# Binding the helical face of a MerR-type domain protein

The site on this target, an HTH merR-type domain-containing protein from Bdellovibrionota, mixes exposed hydrophobic side chains with charged ones along a long helix and a neighboring patch of helix and strand. A binder has to cover the nonpolar surface while accommodating the charges around it.

Target sequence: MHTTDGVWLSITDYSLYKKVSISTIRRHIKTNILKHKEEDGKYLIYVASSDRVKLKEEEEILRIKLELELVRMQMRQLREENNELRMLVDLYENKSTETSKTTEPPELPKFV

Starting design, an 83-residue minibinder: QFRRRRQQIKFQIILQILLELMEEAENADDDDDDDDDDDLYDKITSKLSELLRIARDPGFPPEFIELIKEAAVIIKLRFGRRQ

Computed backbone of the complex, before any changes:
Amino acid sequence: MHTTDGVWLSITDYSLYKKVSISTIRRHIKTNILKHKEEDGKYLIYVASSDRVKLKEEEEILRIKLELELVRMQMRQLREENNELRMLVDLYENKSTETSKTTEPPELPKFV
Amino acid sequence: QFRRRRQQIKFQIILQILLELMEEAENADDDDDDDDDDDLYDKITSKLSELLRIARDPGFPPEFIELIKEAAVIIKLRFGRRQ
Repeated sequence: MHTTDGVWLSITDYSLYKKVSISTIRRHIKTNILKHKEEDGKYLIYVASSDRVKLKEEEEILRIKLELELVRMQMRQLREENNELRMLVDLYENKSTETSKTTEPPELPKFV
Repeated sequence: QFRRRRQQIKFQIILQILLELMEEAENADDDDDDDDDDDLYDKITSKLSELLRIARDPGFPPEFIELIKEAAVIIKLRFGRRQ
């Protein structure tokens, strides 16, 4: 039986991966619920290979969330650009209307 | 003046590249190519670092920053790396 087939994560990384608070992790370390070791004054938490089988699904969900945020940023940028273009169109249309208003020539007096 | 707009555009480009690299990594696992894995891991972690650096701007939502940090952990686990 080989001794290790998993990955060791910092408490912070484990918290992000499992969605568990740091205080909960520290309590589980203290009570020996989590397999852990100390290296260079920092705790490392073991993540088994069996936990990594779901990793592909977790990665796909994460990519979708990131893509959603990218699309939201792009939509916001396009909305701002659209608003700027609309204001420019309004300015040019008002400029054209003002030009038409001022095109009425004064009548010259004529007597002949 | 244009610095904020340039940083937002840079962030979007880097995020798009990251998403493409992550998709490439998903496909590459079936090939069992060790040398390409190291190069791909380096590229992905470089993009993640760039995103986090740009996201220091207080205008970024905290949830988005947390997603990026979560991505870094998932990539570490996928490539079997410890930091």

All structures here are models, and every verdict on binding is a computed prediction rather than a measurement.

The binder's first helix lies along target K56 to E84, while its third runs from target M73 toward V7, L9 and Y17. Mutations always refer to the binder. Each mutant is compared with the parent, the best design so far.

## 1. E23Q/A71V/I74V/I75V

In the third helix, A71 touches target L62, I74 sits among Y17, L55, E59 and L62, and I75 grazes E59. In the first, E23 brushes target R63.

The mutant ranks level with the parent, which stays. V71 adds target L66, while V74 keeps E59 and L62 but loses Y17 and L55. Small packing gains and losses may cancel.

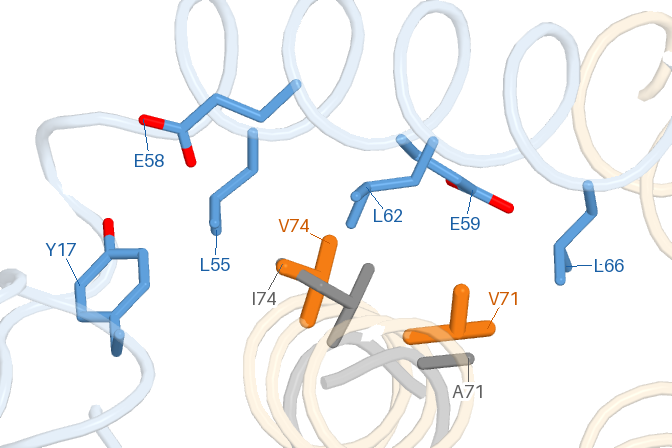
I74V and A71V near target Y17, L55, L62 and L66, with old side chains gray, new ones orange and target residues blue. In every panel, a dashed line is a polar contact in that particular model; a bond that most other predictions lack is treated as absent in the text.

## 2. E70Q/A71I/I74M/L77D

Binder E70 pairs with target K19 and, like A71 and I74, touches L62. Binder L77 nestles among target V7, L9, Y17, V47 and L55.

The predicted effect is strongly negative. The binder adopts another pose, with Q70, I71 and M74 on target L70 and D77 without a steady partner. A carboxylate probably cannot replace leucine in that hydrophobic patch.

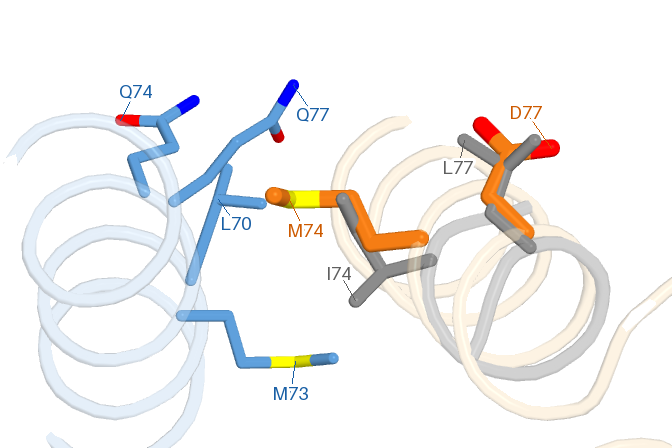
I74M and L77D with target L70, M73 and Q74, the old binder overlaid on the new pose.

## 3. L15M/L67I/I75S/K76Y

Binder L15 rests on target L66 and L70, and L67 on L62 and K65. Binder I75 is peripheral, while K76 forms a salt bridge with target D13.

This mutant ranks worse. M15 keeps the same partners, I67 trades target L62 for L66, and Y76 leans on L9. Losing the D13 salt bridge is one plausible cost.

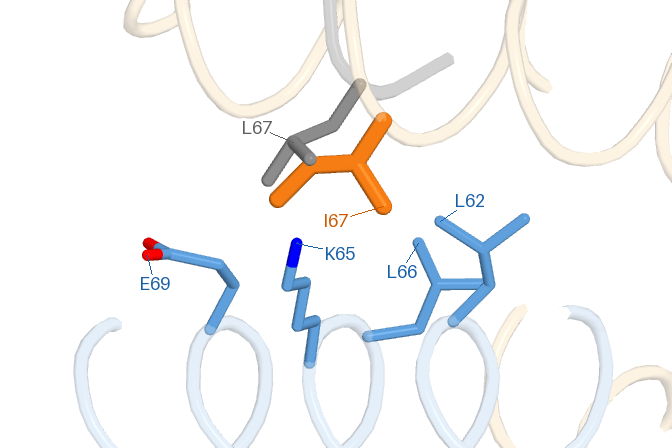
L67I beside target L62, K65 and L66.

## 4. L19I/G80A/R81M

Binder L19 lies against target R63, L66 and E67. Near the binder's C-terminus, G80 and R81 only skim target V7.

The mutant ranks better and becomes the parent. I19 adds target L70, A80 settles on V7, and M81 spreads over V7, V47, S49 and L55. Extending nonpolar cover onto the strands likely helps, though the three mutations cannot be judged separately.

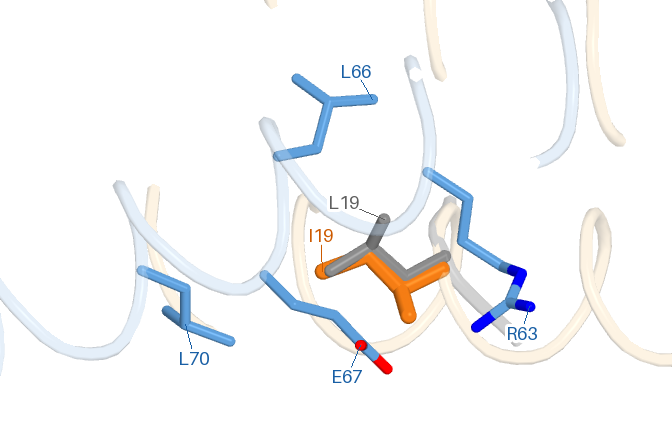
L19I among target R63, L66, E67 and L70.

## 5. F11L/Q12M/P58M/E70Q

Binder F11 and Q12 meet target M73, with Q12 also touching L70 and hydrogen bonding to Q77. Binder P58 is off the interface, and E70 pairs with target K19.

The predicted effect is positive, and all four mutations carry forward. L11 retains target M73, M12 covers L70, M73 and Q74, and Q70 lies on L16 and L62, while M58 makes no steady contact. Added hydrophobic packing seems to outweigh the lost polar bonds.

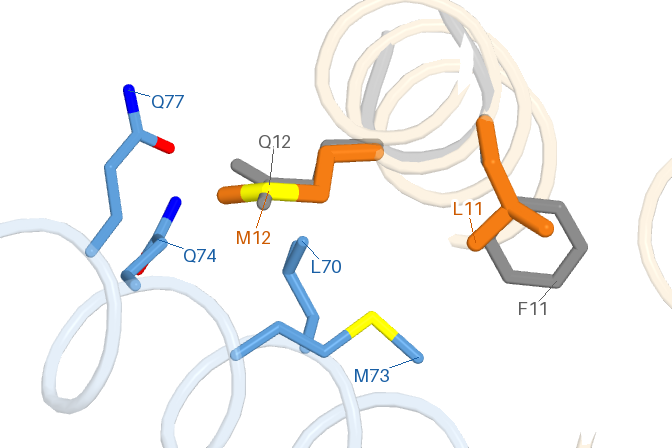
Q12M and F11L near target L70, M73, Q74 and Q77.

## 6. R5G/I19Y/F64M/R78Y

Binder R5 now just reaches target E84, and I19 spans R63, L66, E67 and L70. Binder F64 covers target E69 and M73, and R78 pairs with E59.

The mutant ranks far worse. Y19 only grazes the target, M64 loses M73, Y78 gives up the salt bridge, and G5 touches nothing steadily. Binder M12 also loses its packing, suggesting that the first helix no longer seats well.

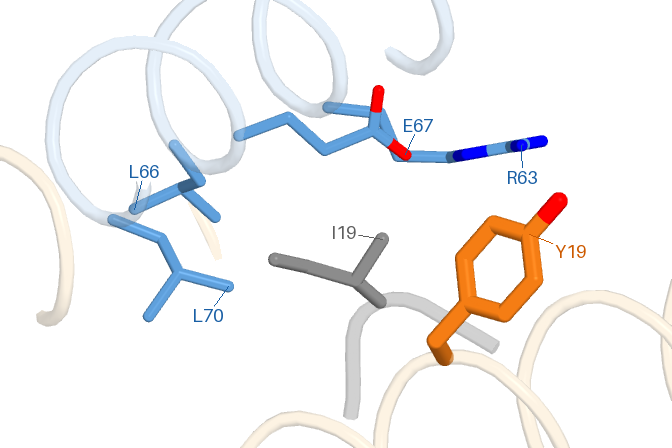
I19Y beside target R63, L66, E67 and L70.

## 7. M22K/E66S/Q70L

Binder M22 lies on target R63 and L66. Binder E66 and Q70 share target L16, with Q70 also on L62.

Here the predicted effect is sharply negative. L70 keeps the glutamine's partners, but K22 and S66 hardly engage, and the pose shifts, taking binder L11 and M12 off target M73. A lysine facing an arginine and a leucine may be the mismatch.

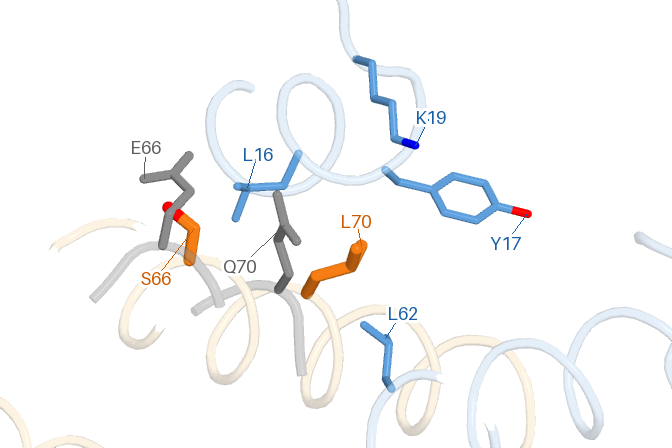
Q70L and E66S near target L16, K19 and L62.

## 8. I9S/M22K/L67F/V73I

Binder I9 brushes target Q77, and M22 covers R63 and L66. In the third helix, L67 meets target K65 and L66, and V73 meets D13 and L16.

The mutant falls far below the parent, and no reliable binding arrangement emerges. M22K is again a suspect, but there are no contacts to interpret.

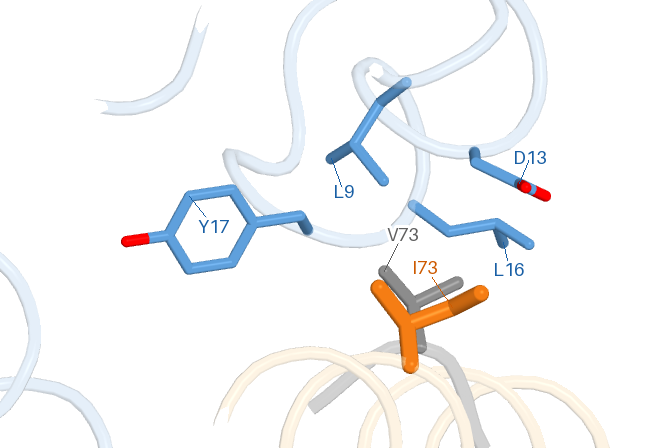
V73I with target D13, L16 and Y17.

## 9. F2K/M12W/L18M/Q70F

Binder F2 is away from the target, and L18 grazes L66. Binder M12 covers target L70, M73 and Q74, and Q70 touches L16 and L62.

This combination ranks much worse. Yet F70 reaches further, adding target Y17, K19 and E58, and M18 gains L66. Meanwhile W12 loses target Q74, and binder L15 slips off L66 and M73. The large rings may disturb the central packing.

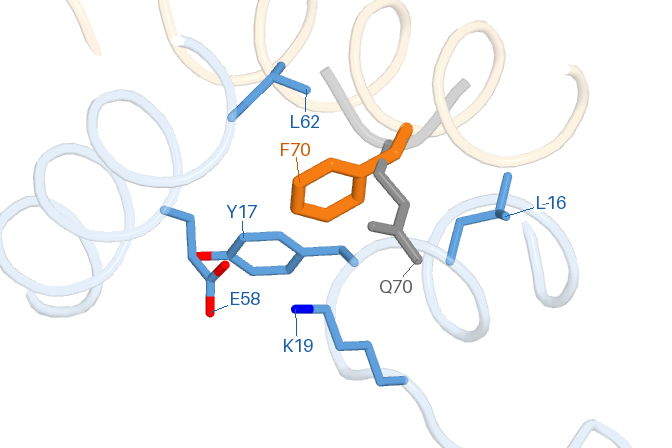
Q70F among target L16, Y17, K19, E58 and L62.

## 10. I9V/L15F/E26K/L67S

Binder I9 is marginal, L15 spans target L66, L70 and M73, and L67 meets K65 and L66. Binder E26 pairs with target R63, close to the like-charged E60.

The predicted effect is heavily negative. K26 finds a salt bridge with target E60 and F15 adds E69, but S67 barely reaches the surface and binder F64 loses M73. Thinner cover of the central hydrophobic stripe probably outweighs those gains.

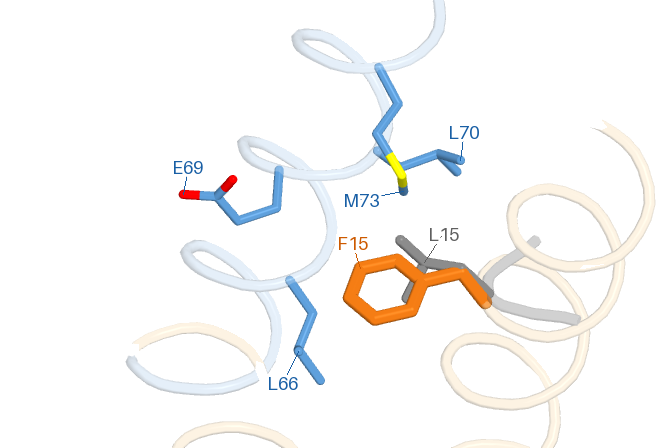
L15F against target L66, E69, L70 and M73.

## 11. Q16Y/M22N/L77I/M81I

Binder Q16 touches target L70, and M22 touches R63 and L66. Binder L77 and M81 together cover the patch around target V7 and L55.

The mutant ranks far worse, and the model cannot place it with confidence. Removing hydrophobic M22 could again contribute, but the cause is unresolved.

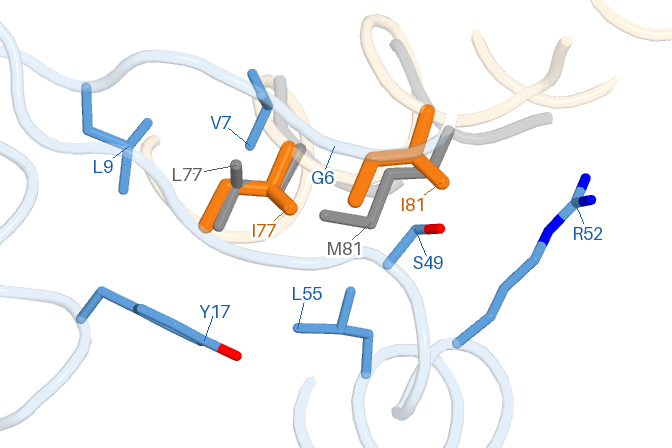
M81I and L77I with target V7, L9, Y17 and L55.

## 12. E23D/A71F/I74K/L77I

Binder E23 now pairs with target R63, and A71 skims L62. Binder I74 sits among target Y17, L55, E58, E59 and L62, next to L77 on V7, L9, Y17 and L55.

The ranking is much worse. D23 keeps the salt bridge and I77 keeps the leucine's partners. K74 pairs with target E58 but loses Y17, while F71 presses on L62 and L66 as binder L15 and I19 leave L66. Crowding and a partly buried charge are plausible causes.

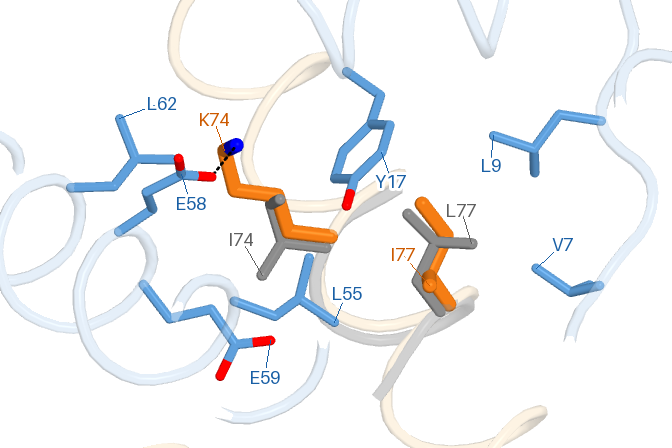
I74K and L77I near target Y17, L55, E58 and L62.

## 13. Q16L/E26D/F60Q/I74G

Binder Q16 rests on target L70, E26 pairs with R63, and F60, in a loop, covers M73. Binder I74 fills the space between target Y17, L55 and L62.

The predicted effect is strongly negative. L16 and D26 retain their main partners, but Q60 and G74 scarcely touch the target. Two hydrophobic sites are likely left uncovered, and glycine may also weaken the helix.

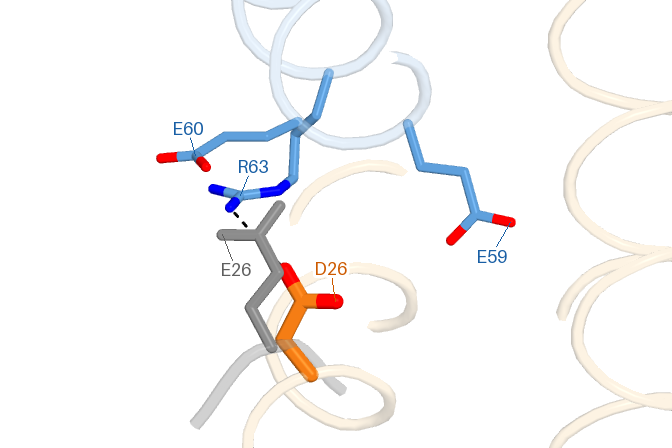
E26D beside target E59, E60 and R63.

## 14. F2Y/Q8G/Q16M/F64Y

Binder F2 makes no steady contact, Q8 brushes target M73, Q16 touches L70, and F64 lies on E69 and M73.

The mutant ranks well below the parent. Y64 adds a hydrogen bond to target E69 and M16 keeps L70, so these contacts do not explain the large drop. Binder L15 loses target L66 and I19 loses L70, perhaps because G8 loosens the first helix.

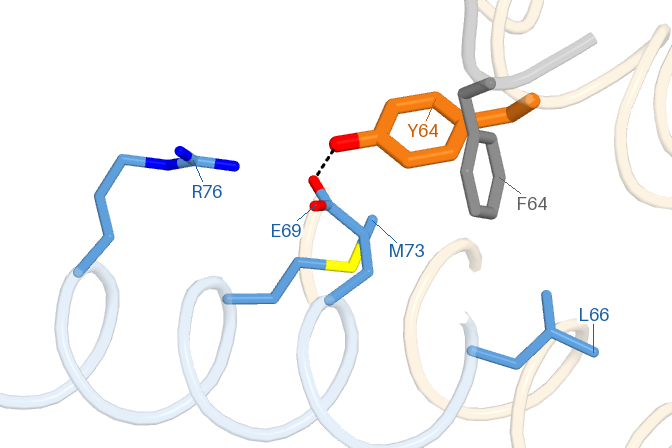
F64Y near target E69 and M73.

## 15. I19H/E26Q/F60M/A80L

Binder I19 spans target R63, L66, E67 and L70, and E26 pairs with R63. Binder F60 covers target M73, and A80 touches V7.

The predicted effect is about neutral, so the parent stays. H19 hydrogen bonds to target R63 and E67, Q26 bonds to the K56 backbone, and M60 and L80 keep their partners. The new polar bonds may offset lost packing and salt bridges.

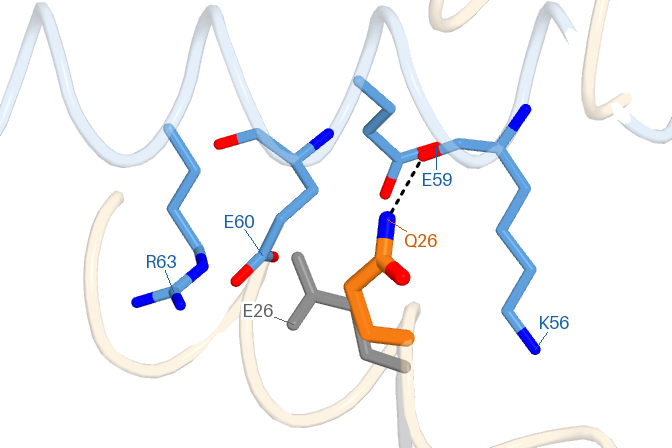
E26Q near target K56, E60 and R63.

## 16. E26A/F60W/Q70D

Binder E26 lies against target E60 and R63, F60 against M73, and Q70 against L16 and L62.

This mutant ranks worse. W60 stays on target M73, and D70 pairs with K19 but loses L16. A26 hardly reaches target R63, which also loses its salt bridge to binder E23. Leaving that arginine without a polar partner may be costly.

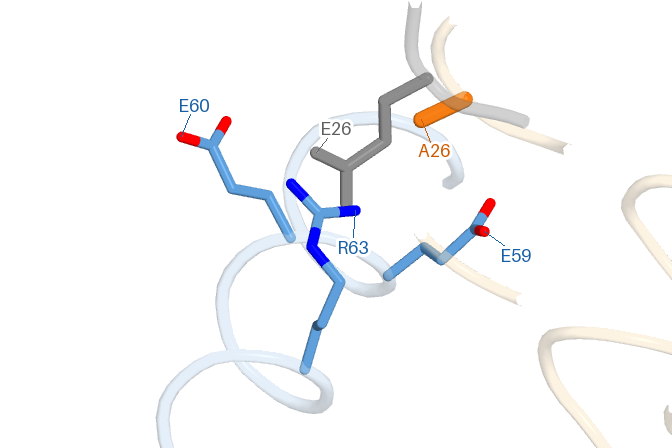
E26A beside target E59, E60 and R63.

## 17. E26A/Y41L/A80V

Binder E26 pairs with target R63, and A80 touches V7. Y41, in the binder's second helix, is outside the interface.

The predicted effect is markedly negative. A26 has no steady partner, V80 stays on target V7, and binder K76 loses D13. The missing salt bridges may matter, or Y41L may disturb the binder's fold.

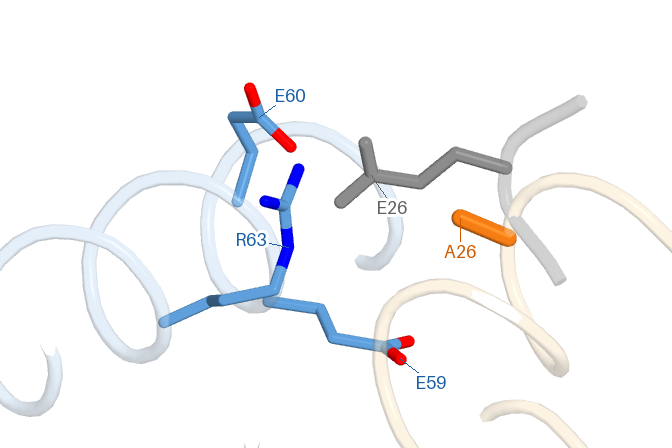
E26A with target E59, E60 and R63.

## 18. R5H/L15W/A71W/V73Y

Binder R5 grazes target E84, and L15 spans L66, L70 and M73. Binder A71 skims target L62, and V73 meets D13 and L16.

The mutant ranks far worse. Both tryptophans find broad contacts around target R63 and L66, and H5 bonds to E81. However, the pose shifts, Y73 loses target D13, and binder L11 and M12 leave M73. The rings probably need more room than the original fit allows.

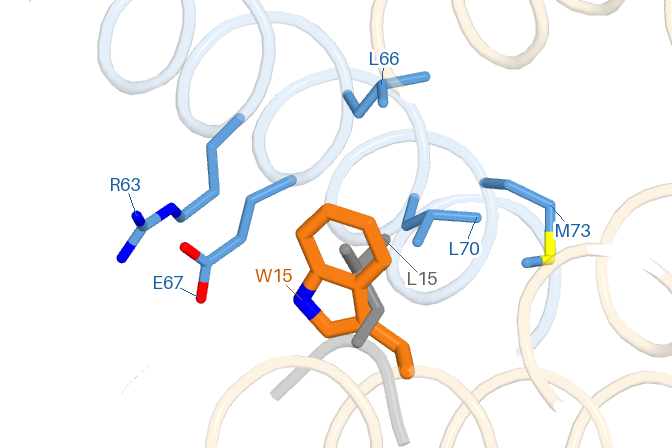
L15W among target R63, L66, E67 and L70.

## 19. E23K/I74V/L77I/R78K

Binder E23 pairs with target R63 but lies near the like-charged E67. Similarly, R78 pairs with target E59 but lies near K56. Binder I74 and L77 share target Y17 and L55.

The mutant ranks better and replaces the parent. K23 pairs with target E67, though it sits near R63, and K78 keeps E59 without crowding K56. V74 and I77 preserve their predecessors' contacts. Since both appeared in earlier mutants that did not improve, a better charge arrangement is a plausible explanation, but nothing isolates it.

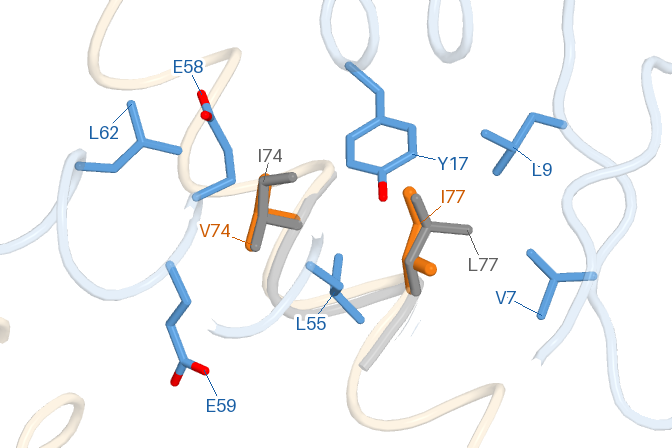
I74V and L77I among target V7, L9, Y17, L55 and L62.

## What the target wants

The best design combines mutants 4, 5 and 19. It ranks far better than the start and has a confidently predicted interface.

Final design: QFRRRRQQIKLMIILQILIELMKEAENADDDDDDDDDDDLYDKITSKLSELLRIARDMGFPPEFIELIKQAAVVIKIKFAMRQ

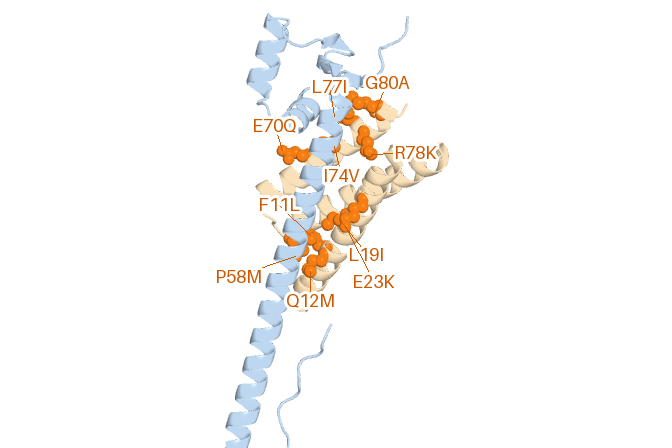
The whole final complex, with the target pale blue, the binder pale orange and side chains that differ from the start as orange spheres.

The predictions favor continuous cover of target L66, L70 and M73 by medium-sized hydrophobic side chains at binder positions 11, 12, 15, 19, 22 and 67, supported by phenylalanines at 60 and 64. Histidine at 19 and methionine at 60 appear tolerable. The patch from target V7, L9 and Y17 to L55 and L62 suits branched aliphatic residues at binder 73, 74 and 77, methionine at 81 and glutamine at 70.

Around the rim, the favored design pairs binder K23 with target E67, E26 with R63, K76 with D13, K78 with E59 and R5 with E84. Neutral glutamine also appears acceptable at binder 26.

The predictions disfavor large rings at binder 12, 15, 70 and 71, polar replacements at 22, charges at 74 or 77, and trimming 26, 67 or 74 to very small residues. Because mutations always come in groups, these are patterns rather than single-residue effects. Across them, an extra contact or salt bridge seldom appears to repay disturbing the central hydrophobic packing.